# Fitting an antibody to a helical surface of a phage T4 protein

The surface covered by the antibody in this study was a largely helical patch, with a little adjoining loop, on the uncharacterized 8.1 kDa protein of the rIIA-Gp60 intergenic region of Enterobacteria phage T4. All structures and outcomes were computed, with a model's assessment of the interface standing in for measurement.

Target sequence: MKSYKVNLELFDKAVHREYRIIQRFFDMGEAEEFKTRFKDIRDKIQSDTATKDELLEVAEVIKRNMN

Starting antibody Fv: VH: EVQLVESGGGLVQPGGSLRLSCAASGFTLSDYSMNWVRQAPGKGLEWVGEIGPEDLGGTTHYAESVKGRFTISRDDSKNSLYLQMNSLKTEDTAVYYCARDNGGSRDDEDGELGMDPWGQGTTVTVSS VL: DIVMTQTPLSLSVTPGQPASISCKSSQSLDTDYGDPGLNWVLQKPGQSPQRLIYEISNRASGVPDRFSGSGSGTDFTLKISRVEAEDVGVYYCMQDSKNHTFGQGTKLEIK

Here is the predicted structure of the unmutated complex.
């Protein structure tokens, strides 16, 4: 993905899949942590305030779920 | 060309054991959540259990009705899924299906979810 | 466990007429991230089950557009706008949010 322009449709699809996997195979505390973090990152992406580290987290989730 | 083929069904006495196999072709089985679903004669579908993708630790989950008696495993070298059934009861009599769960894995070939494919089923009869 | 309850359990429909099947979950299936894992599965006579609809309303490849799914929370519906002879079989709803649970099935027949 080039730079800091994130395709929000791809983001939402990848995060949805990751959340469902965490919810199904891990505990609810981990699922709530993931949900809270990626909701925050999504808000920062929309306001163009996400850090490079946060964008790398997004890229990793997309890579894991969108082979 | 993705396919699942179950085998190993048969007649067994109550208290006995049986091992079912599910051979996968056209995809790497360990990338997906794989499931066993059964159907007693004249009845509906009942989920038996699942084994998660290898990269998520291959965690297993079971329906309460089989917990402690059934074990799901896989052999990546044979691309095969197994169901070990112990302490069998007459109420375990059913056709057993394996199914790939696309929504429980990270592999996304155009994003279709749900259970697909299903195998043809293998019949287990538990009777005196 | 999440219990899935289908109504009706049996339907007899004149060809060309609509059909509607209800599925109700014992707990809300709502999620903050996309549509919940509410699926519809069809088992035609003498055949293995086959995927029909996933995530409430998405038709699997090859499923005719006369099939549609809808719903939210605990209430979900499968509709067939015009029933055809090839639609006979048993329809199951299935949730995959927590383990998996099938409804009892709804047998669709042509009269």
């Amino acid at each position: 993905m080039k730079s800091y322009k994130v395709n929000l449709e791809l983001f939402d699809k990848a995060v949805h899949r990751e959340y469902r996997i965490i919810q199904r195979f891990f505990d609810m505390g981990e699922a709530e942590e993931f949900k809270t973090r990626f909701k925050d990152i999504r808000d920062k992406i929309q306001s163009d305030t996400a850090t490079k580290d946060e964008l790398l987290e997004v890229a990793e989730v997309i890579k894991r779920n969108m082979n | 060309e993705v396919q699942l083929v179950e085998s190993g069904g048969g007649l067994v006495q109550p208290g006995g054991s049986l091992r079912l196999s599910c051979a996968a072709s056209g995809f790497t089985l360990s990338d997906y959540s794989m499931n066993w679903v059964r159907q007693a004669p004249g009845k509906g579908l009942e989920w038996v259990g699942e084994i998660g993708p290898e990269d998520l630790g291959g965690t297993t989950h079971y329906a309460e009705s089989v917990k402690g008696r059934f074990t799901i495993s896989r052999d990546d070298s044979k691309n095969s899924l197994y169901l070990q059934m112990n302490s069998l009861k007459t109420e375990d009599t059913a056709v057993y299906y394996c199914a790939r769960d696309n929504g429980g894995s990270r592999d996304d070939e155009d994003g279709e979810l749900g259970m697909d494919p299903w195998g043809q089923g293998t019949t287990v009869t538990v009777s005196s | 466990d999440i219990v899935m309850t289908q109504t009706p359990l049996s339907l007899s429909v004149t060809p060309g007429q609509p059909a509607s099947i209800s599925c109700k979950s014992s707990q809300s299936l709502d999620t903050d991230y996309g549509d919940p894992g509410l699926n519809w599965v069809l088992q035609k006579p003498g055949q293995s089950p086959q995927r029909l609809i996933y995530e409430i309303s998405n038709r699997a490849s090859g499923v005719p557009d006369r099939f549609s799914g809808s719903g939210s929370g605990t209430d979900f519906t499968l509709k067939i706008s015009r029933v055809e002879a090839e639609d006979v079989g048993v329809y199951y709803c299935m949730q995959d949010s927590k383990n998996h649970t099938f409804g009892q099935g709804t047998k669709l027949e042509i009269k």

Residues are numbered sequentially along each chain, not by an antibody convention. Each design was made from, and compared with, the best so far, called the incumbent.

## The heavy-chain and light-chain binding loops

Design 1, heavy-chain D108A, was as poor a predicted binder as the starting antibody. The substitution removed a negative charge from CDR-H3, but neither version could be placed reliably on the target, so there were no contacts to compare.

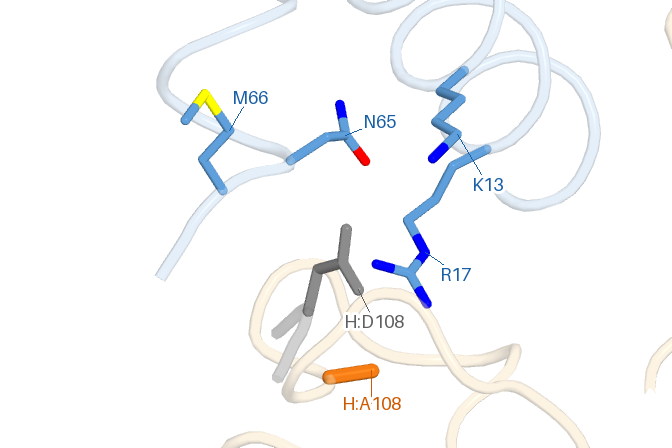
Heavy-chain D108A, with the old side chain in gray, the new one in orange, and target Lys13, Arg17, Asn65 and Met66 in blue. Dashes in these pictures mark polar contacts in a single prediction; a bond that most other predictions lack is treated as absent in the text.

Light-chain S97N, in design 2, left predicted binding about the same. With either a hydroxyl or an amide at this CDR-L3 position, the binding mode was unresolved.

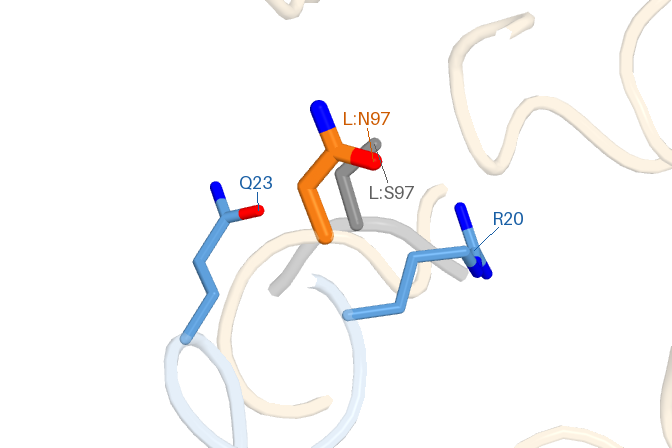
Light-chain S97N with target Arg20 and Gln23.

Design 3 carried light-chain H100F and was neither a better nor a poorer predicted binder. Exchanging a polar ring for a hydrophobic one in CDR-L3 did not settle the antibody into place.

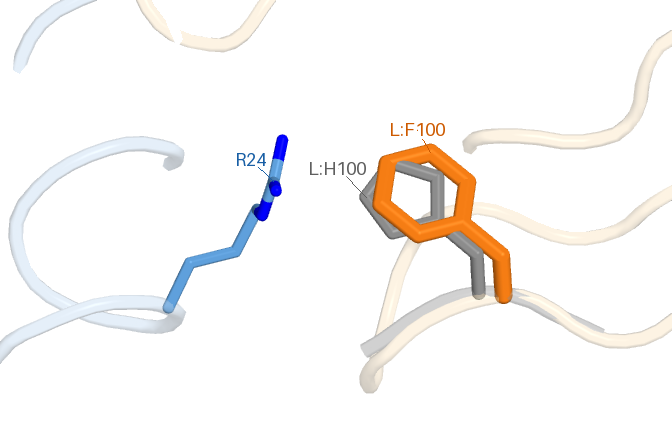
Light-chain H100F with target Arg24.

With heavy-chain E50W, design 4 remained an equally poor predicted binder. A large aromatic group replaced an acid in CDR-H2, and no dependable interface emerged.

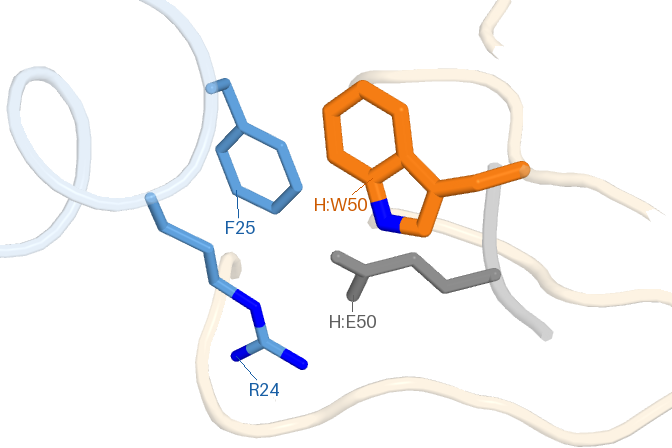
Heavy-chain E50W with target Arg24 and Phe25.

Heavy-chain G57F + G104N made design 5 no better a predicted binder. Replacing glycines can stiffen loops, here CDR-H2 and CDR-H3, but the placement stayed uncertain. The starting antibody was still the incumbent.

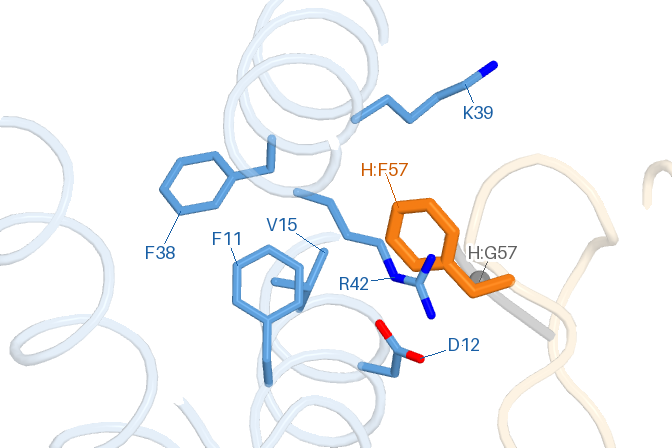
Heavy-chain G57F with target Phe11, Val15 and Phe38, the old binder overlaid on the new pose.

## The loops facing target His16 and Arg20

Design 6, light-chain Y33F + S97D, was a better predicted binder and became the incumbent. The complex now had a credible arrangement. In CDR-L1, light-chain Phe33 nestled among target residues including Val15, His16, Tyr19, Lys35, Phe38 and Lys39, and made a backbone hydrogen bond to His16. In CDR-L3, light-chain Asp97 formed a salt bridge with target Arg20.

Losing the tyrosine hydroxyl plausibly suited a site lined by rings and the hydrocarbon stems of lysines. Aspartate, meanwhile, offered the arginine a charge that serine and asparagine lacked. Because the substitutions arrived together, neither could take sole credit.

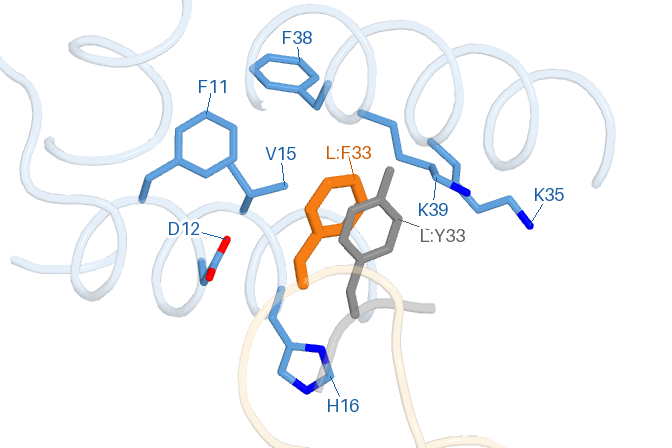
Light-chain Y33F with target Val15, His16, Lys35, Phe38 and Lys39.

Heavy-chain L113F + light-chain H100P gave a better predicted binder in design 7, and both were carried forward. Heavy-chain Leu113 in CDR-H3 had rested against target Arg17, whereas the broader phenylalanine also reached His16 and Arg20. Light-chain Pro100 sat against target Arg24, which histidine had only grazed.

Elsewhere, heavy-chain Ser33 and Glu50 met target Phe25, and heavy-chain Ser105 gained a backbone hydrogen bond to target Arg17. The pair seemed to improve the fit across several loops.

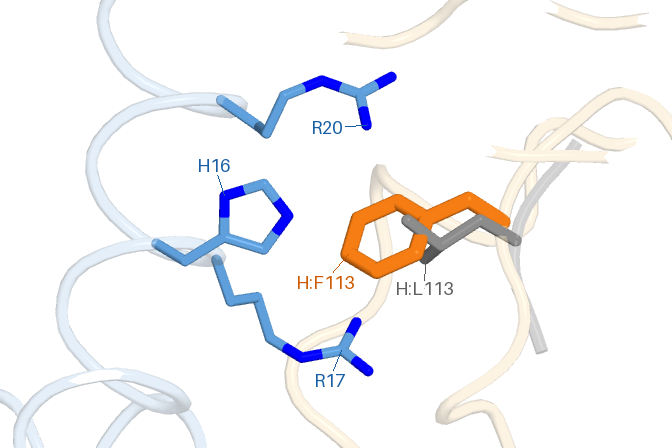
Heavy-chain L113F with target His16, Arg17 and Arg20, the old binder overlaid on the new pose.

Design 8 introduced light-chain F33I + D35H and was a far poorer predicted binder, with no reliable placement. Within CDR-L1, Phe33 had been extensively engaged, while Asp35 only brushed target His16. Losing the flat ring was therefore the likelier cause, although the lost charge may also have mattered.

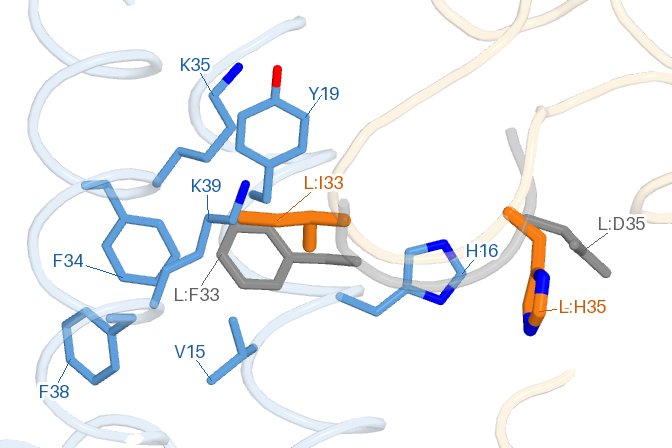
Light-chain F33I + D35H with target Val15, His16, Tyr19 and Phe38.

Light-chain G37W + N99Q made design 9 a poorer predicted binder. Trp37 in CDR-L1 pressed against target Arg20, which glycine had scarcely reached, and position 99 in CDR-L3 stayed at the fringe of target Arg24. The antibody shifted, however. Heavy-chain Leu56 lost target Phe25 and Phe26, and heavy-chain Asp101 switched its salt bridge from target Arg24 to Arg20. New hydrogen bonds from heavy-chain Thr59 and His61 to the target backbone apparently did not compensate.

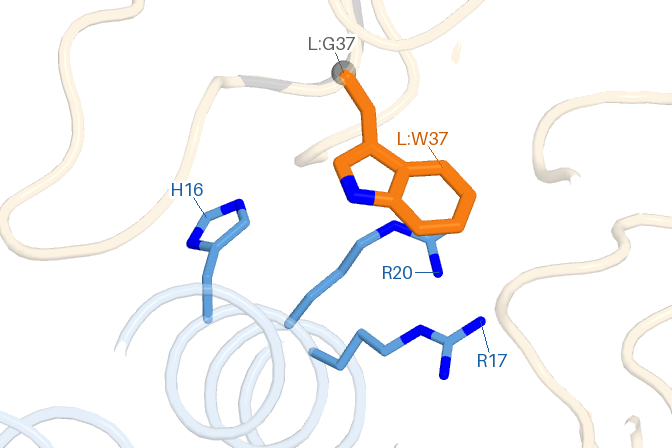
Light-chain G37W with target His16, Arg17 and Arg20, the old binder overlaid on the new pose.

In design 10, light-chain F33Y + D97S produced a much poorer predicted binder. Restoring these starting residues put a hydroxyl back on the ring and removed an acid paired with target Arg20. The defined binding mode vanished, suggesting that the substitutions of design 7 could not sustain it alone.

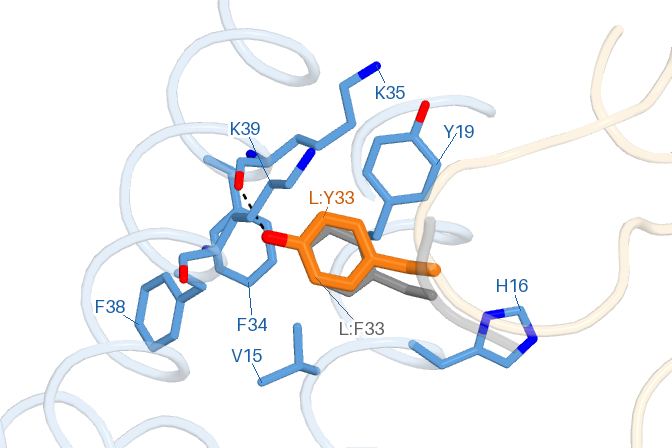
Light-chain F33Y with target Val15, His16, Tyr19 and Phe38.

## CDR-H3 and the target's C-terminal end

Design 11, heavy-chain R106S + G111E, was a poorer predicted binder. Heavy-chain Arg106 had formed a salt bridge with target Glu18 and lain against Ile21, Arg64 and Asn65, despite the like charge of Arg64. Serine made only glancing contacts. Heavy-chain Glu111 found no steady partner, where glycine had skimmed target Arg17. Other contacts rearranged, but losing the arginine's reach and charge plausibly contributed.

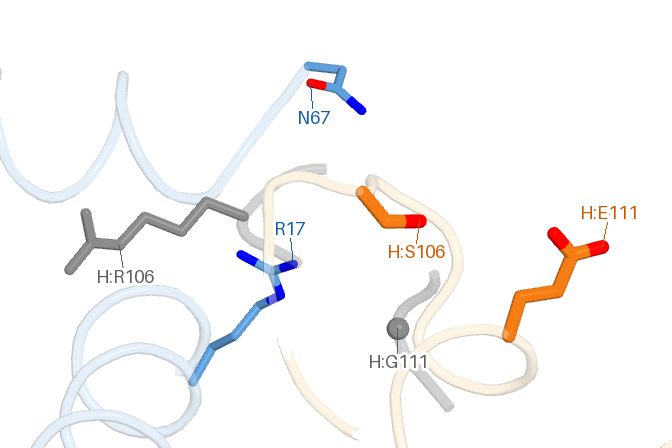
Heavy-chain R106S + G111E with target Arg17 and Asn67, the old binder overlaid on the new pose.

Heavy-chain D108W + G111E left design 12 a slightly poorer predicted binder. Where heavy-chain Asp108 had leaned on target Asn67, tryptophan also covered Met66 and hydrogen-bonded to the backbone of Asn65 and Met66. Heavy-chain Glu111 now formed a salt bridge with target Lys13. These added contacts did not explain the small decline.

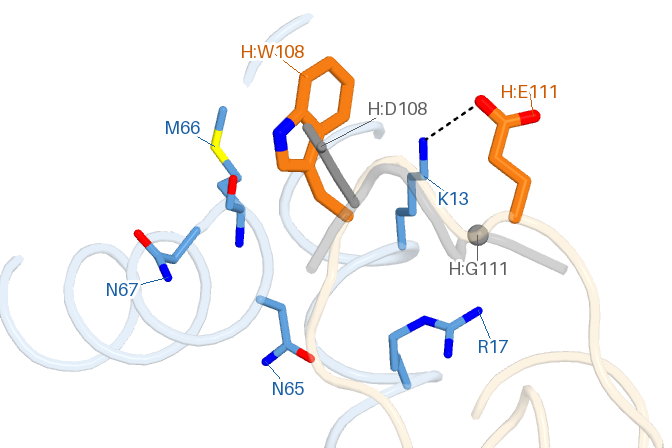
Heavy-chain D108W + G111E with target Lys13, Asn65, Met66 and Asn67.

With heavy-chain T59W + R106M, design 13 was a far poorer predicted binder and could no longer be positioned with confidence. Methionine could not keep the salt bridge to target Glu18. Tryptophan may also have been too bulky in CDR-H2, where threonine had just reached target Phe25.

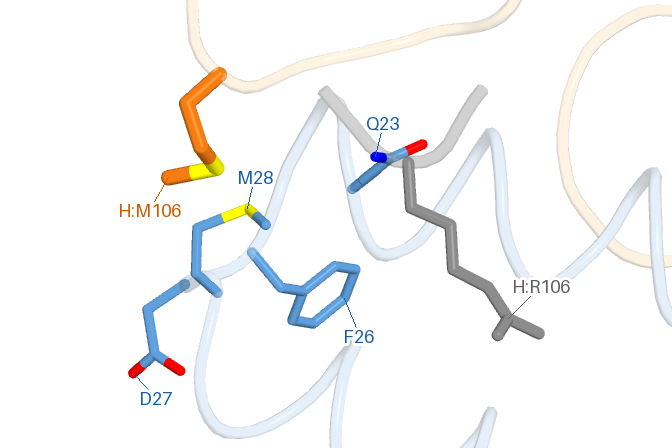
Heavy-chain R106M with target Gln23, Phe26, Asp27 and Met28, the old binder overlaid on the new pose.

## Around target Arg20, Arg24 and Phe25

Design 14 combined heavy-chain S33Q + light-chain E55Y and proved a much poorer predicted binder, with no trustworthy pose. Heavy-chain Ser33 in CDR-H1 had abutted target Phe25. Light-chain Glu55 in CDR-L2 had held target His16 by a hydrogen bond and Arg20 by a salt bridge. Crowding, loss of the charge, or both could have been responsible.

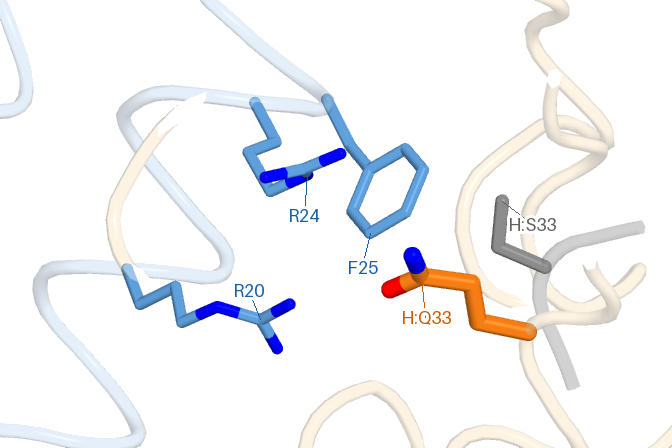
Heavy-chain S33Q with target Arg20, Arg24 and Phe25.

Heavy-chain G103L made design 15 a better predicted binder, and it replaced design 7 as the incumbent. The CDR-H3 glycine had made only faint contact with target Arg17 and Ile21. Leucine lay against target Arg20, Ile21, Arg24 and Phe25, probably filling a space bounded by hydrophobic side chains and arginine stems. Heavy-chain Leu56, Arg106 and Phe113 each gave up some packing, yet this substitution alone yielded a net gain.

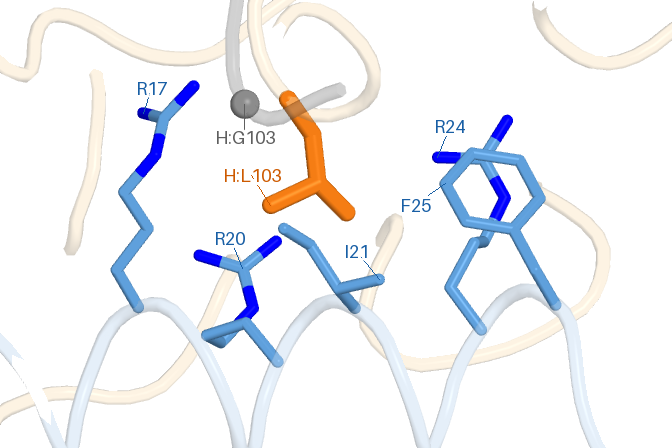
Heavy-chain G103L with target Arg20, Ile21, Arg24 and Phe25.

Design 16, heavy-chain R106Q + light-chain E55H, came out a slightly poorer predicted binder. Heavy-chain Arg106 was by now only loosely engaged, as was its replacement. Light-chain His55 hydrogen-bonded to target Arg20 but lacked glutamate's salt bridge and its bond to target His16. The remaining polar contact, along with new CDR-H2 contacts to target Ile21 and Phe25, may have softened the loss.

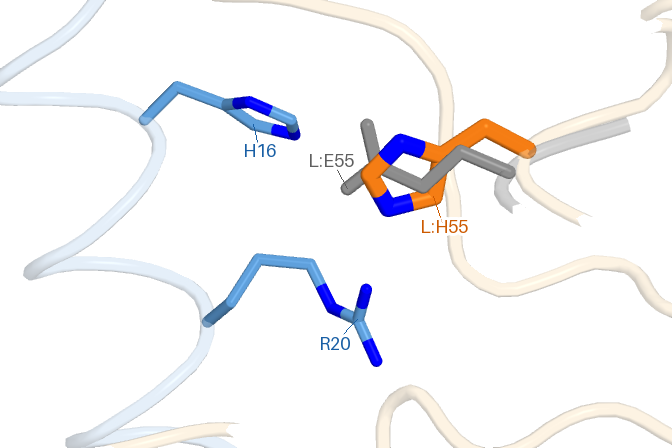
Light-chain E55H with target His16 and Arg20.

Heavy-chain S33D + light-chain D96E yielded a comparable predicted binder in design 17 and was not kept. Heavy-chain Asp33 still met target Phe25, light-chain Glu96 in CDR-L3 still paired with target Arg20, and both gained salt bridges to target Arg24. In the incumbent, that arginine already had heavy-chain Glu50 and Asp101 as partners, so further acids perhaps had little to add.

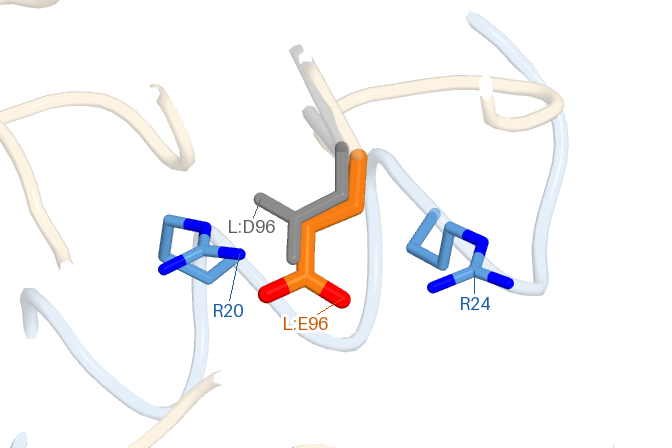
Light-chain D96E with target Arg20 and Arg24.

In design 18, heavy-chain D107Y + light-chain D97S left predicted binding essentially unchanged, and the incumbent stayed. Heavy-chain Asp107 in CDR-H3 had made a backbone hydrogen bond to target Asn67. Tyrosine instead lay against target Arg17, Arg64 and Asn65, hydrogen-bonding to Asn65 and the backbone of Arg64. Light-chain Ser97 gave up the salt bridge to target Arg20 and close contact with Gln23. Either gains and losses cancelled, or that acid was dispensable in this background.

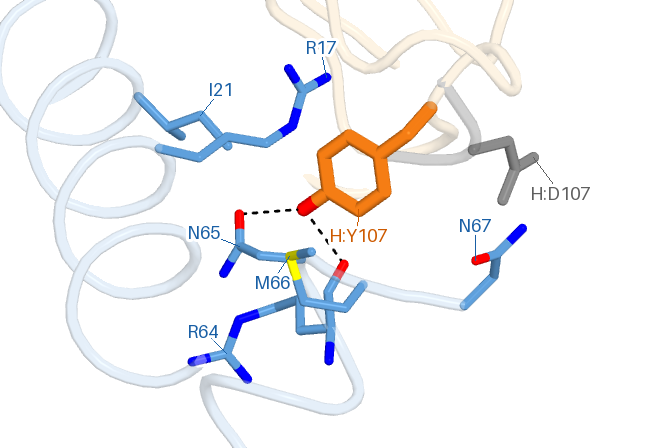
Heavy-chain D107Y with target Arg17, Arg64, Asn65 and Asn67.

## The interface as a whole

Design 15 was the best overall, carrying heavy-chain G103L + L113F and light-chain Y33F + S97D + H100P. It was a far better predicted binder than the start, although confidence in its modelled interface was only moderate.

Final antibody Fv: VH: EVQLVESGGGLVQPGGSLRLSCAASGFTLSDYSMNWVRQAPGKGLEWVGEIGPEDLGGTTHYAESVKGRFTISRDDSKNSLYLQMNSLKTEDTAVYYCARDNLGSRDDEDGEFGMDPWGQGTTVTVSS VL: DIVMTQTPLSLSVTPGQPASISCKSSQSLDTDFGDPGLNWVLQKPGQSPQRLIYEISNRASGVPDRFSGSGSGTDFTLKISRVEAEDVGVYYCMQDDKNPTFGQGTKLEIK

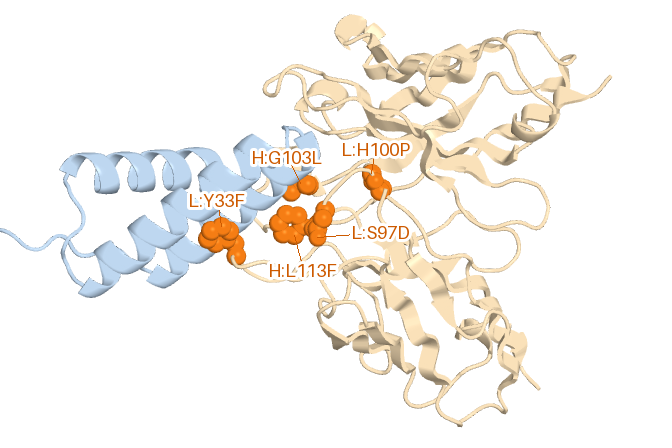
The final complex, with the target in pale blue, the binder in pale orange, and side chains that differ from the start as orange spheres.

The predictions favored nonpolar side chains fitted closely to the target's helices. The clearest case was heavy-chain Leu103 against target Ile21 and Phe25. Paired substitutions supported light-chain Phe33, in preference to tyrosine or isoleucine, beside target Val15 and Tyr19. They also supported heavy-chain Phe113 on target His16 and light-chain Pro100 on target Arg24.

Around this packing, the predictions favored acids facing the target's arginines. Light-chain Glu55, Asp96 and Asp97 served target Arg20, with Asp97 possibly expendable, while heavy-chain Glu50 and Asp101 served target Arg24. More acid there, or more aromatic contact with the target's C-terminal end, brought no predicted benefit in the combinations tried.

The changes to avoid were seen only in pairs, so the blame for each remained uncertain. Predicted binding fell in designs that replaced light-chain Glu55 or heavy-chain Arg106, or put glutamate at heavy-chain 111. It also fell when much bulkier side chains replaced light-chain Gly37, heavy-chain Ser33 or heavy-chain Thr59.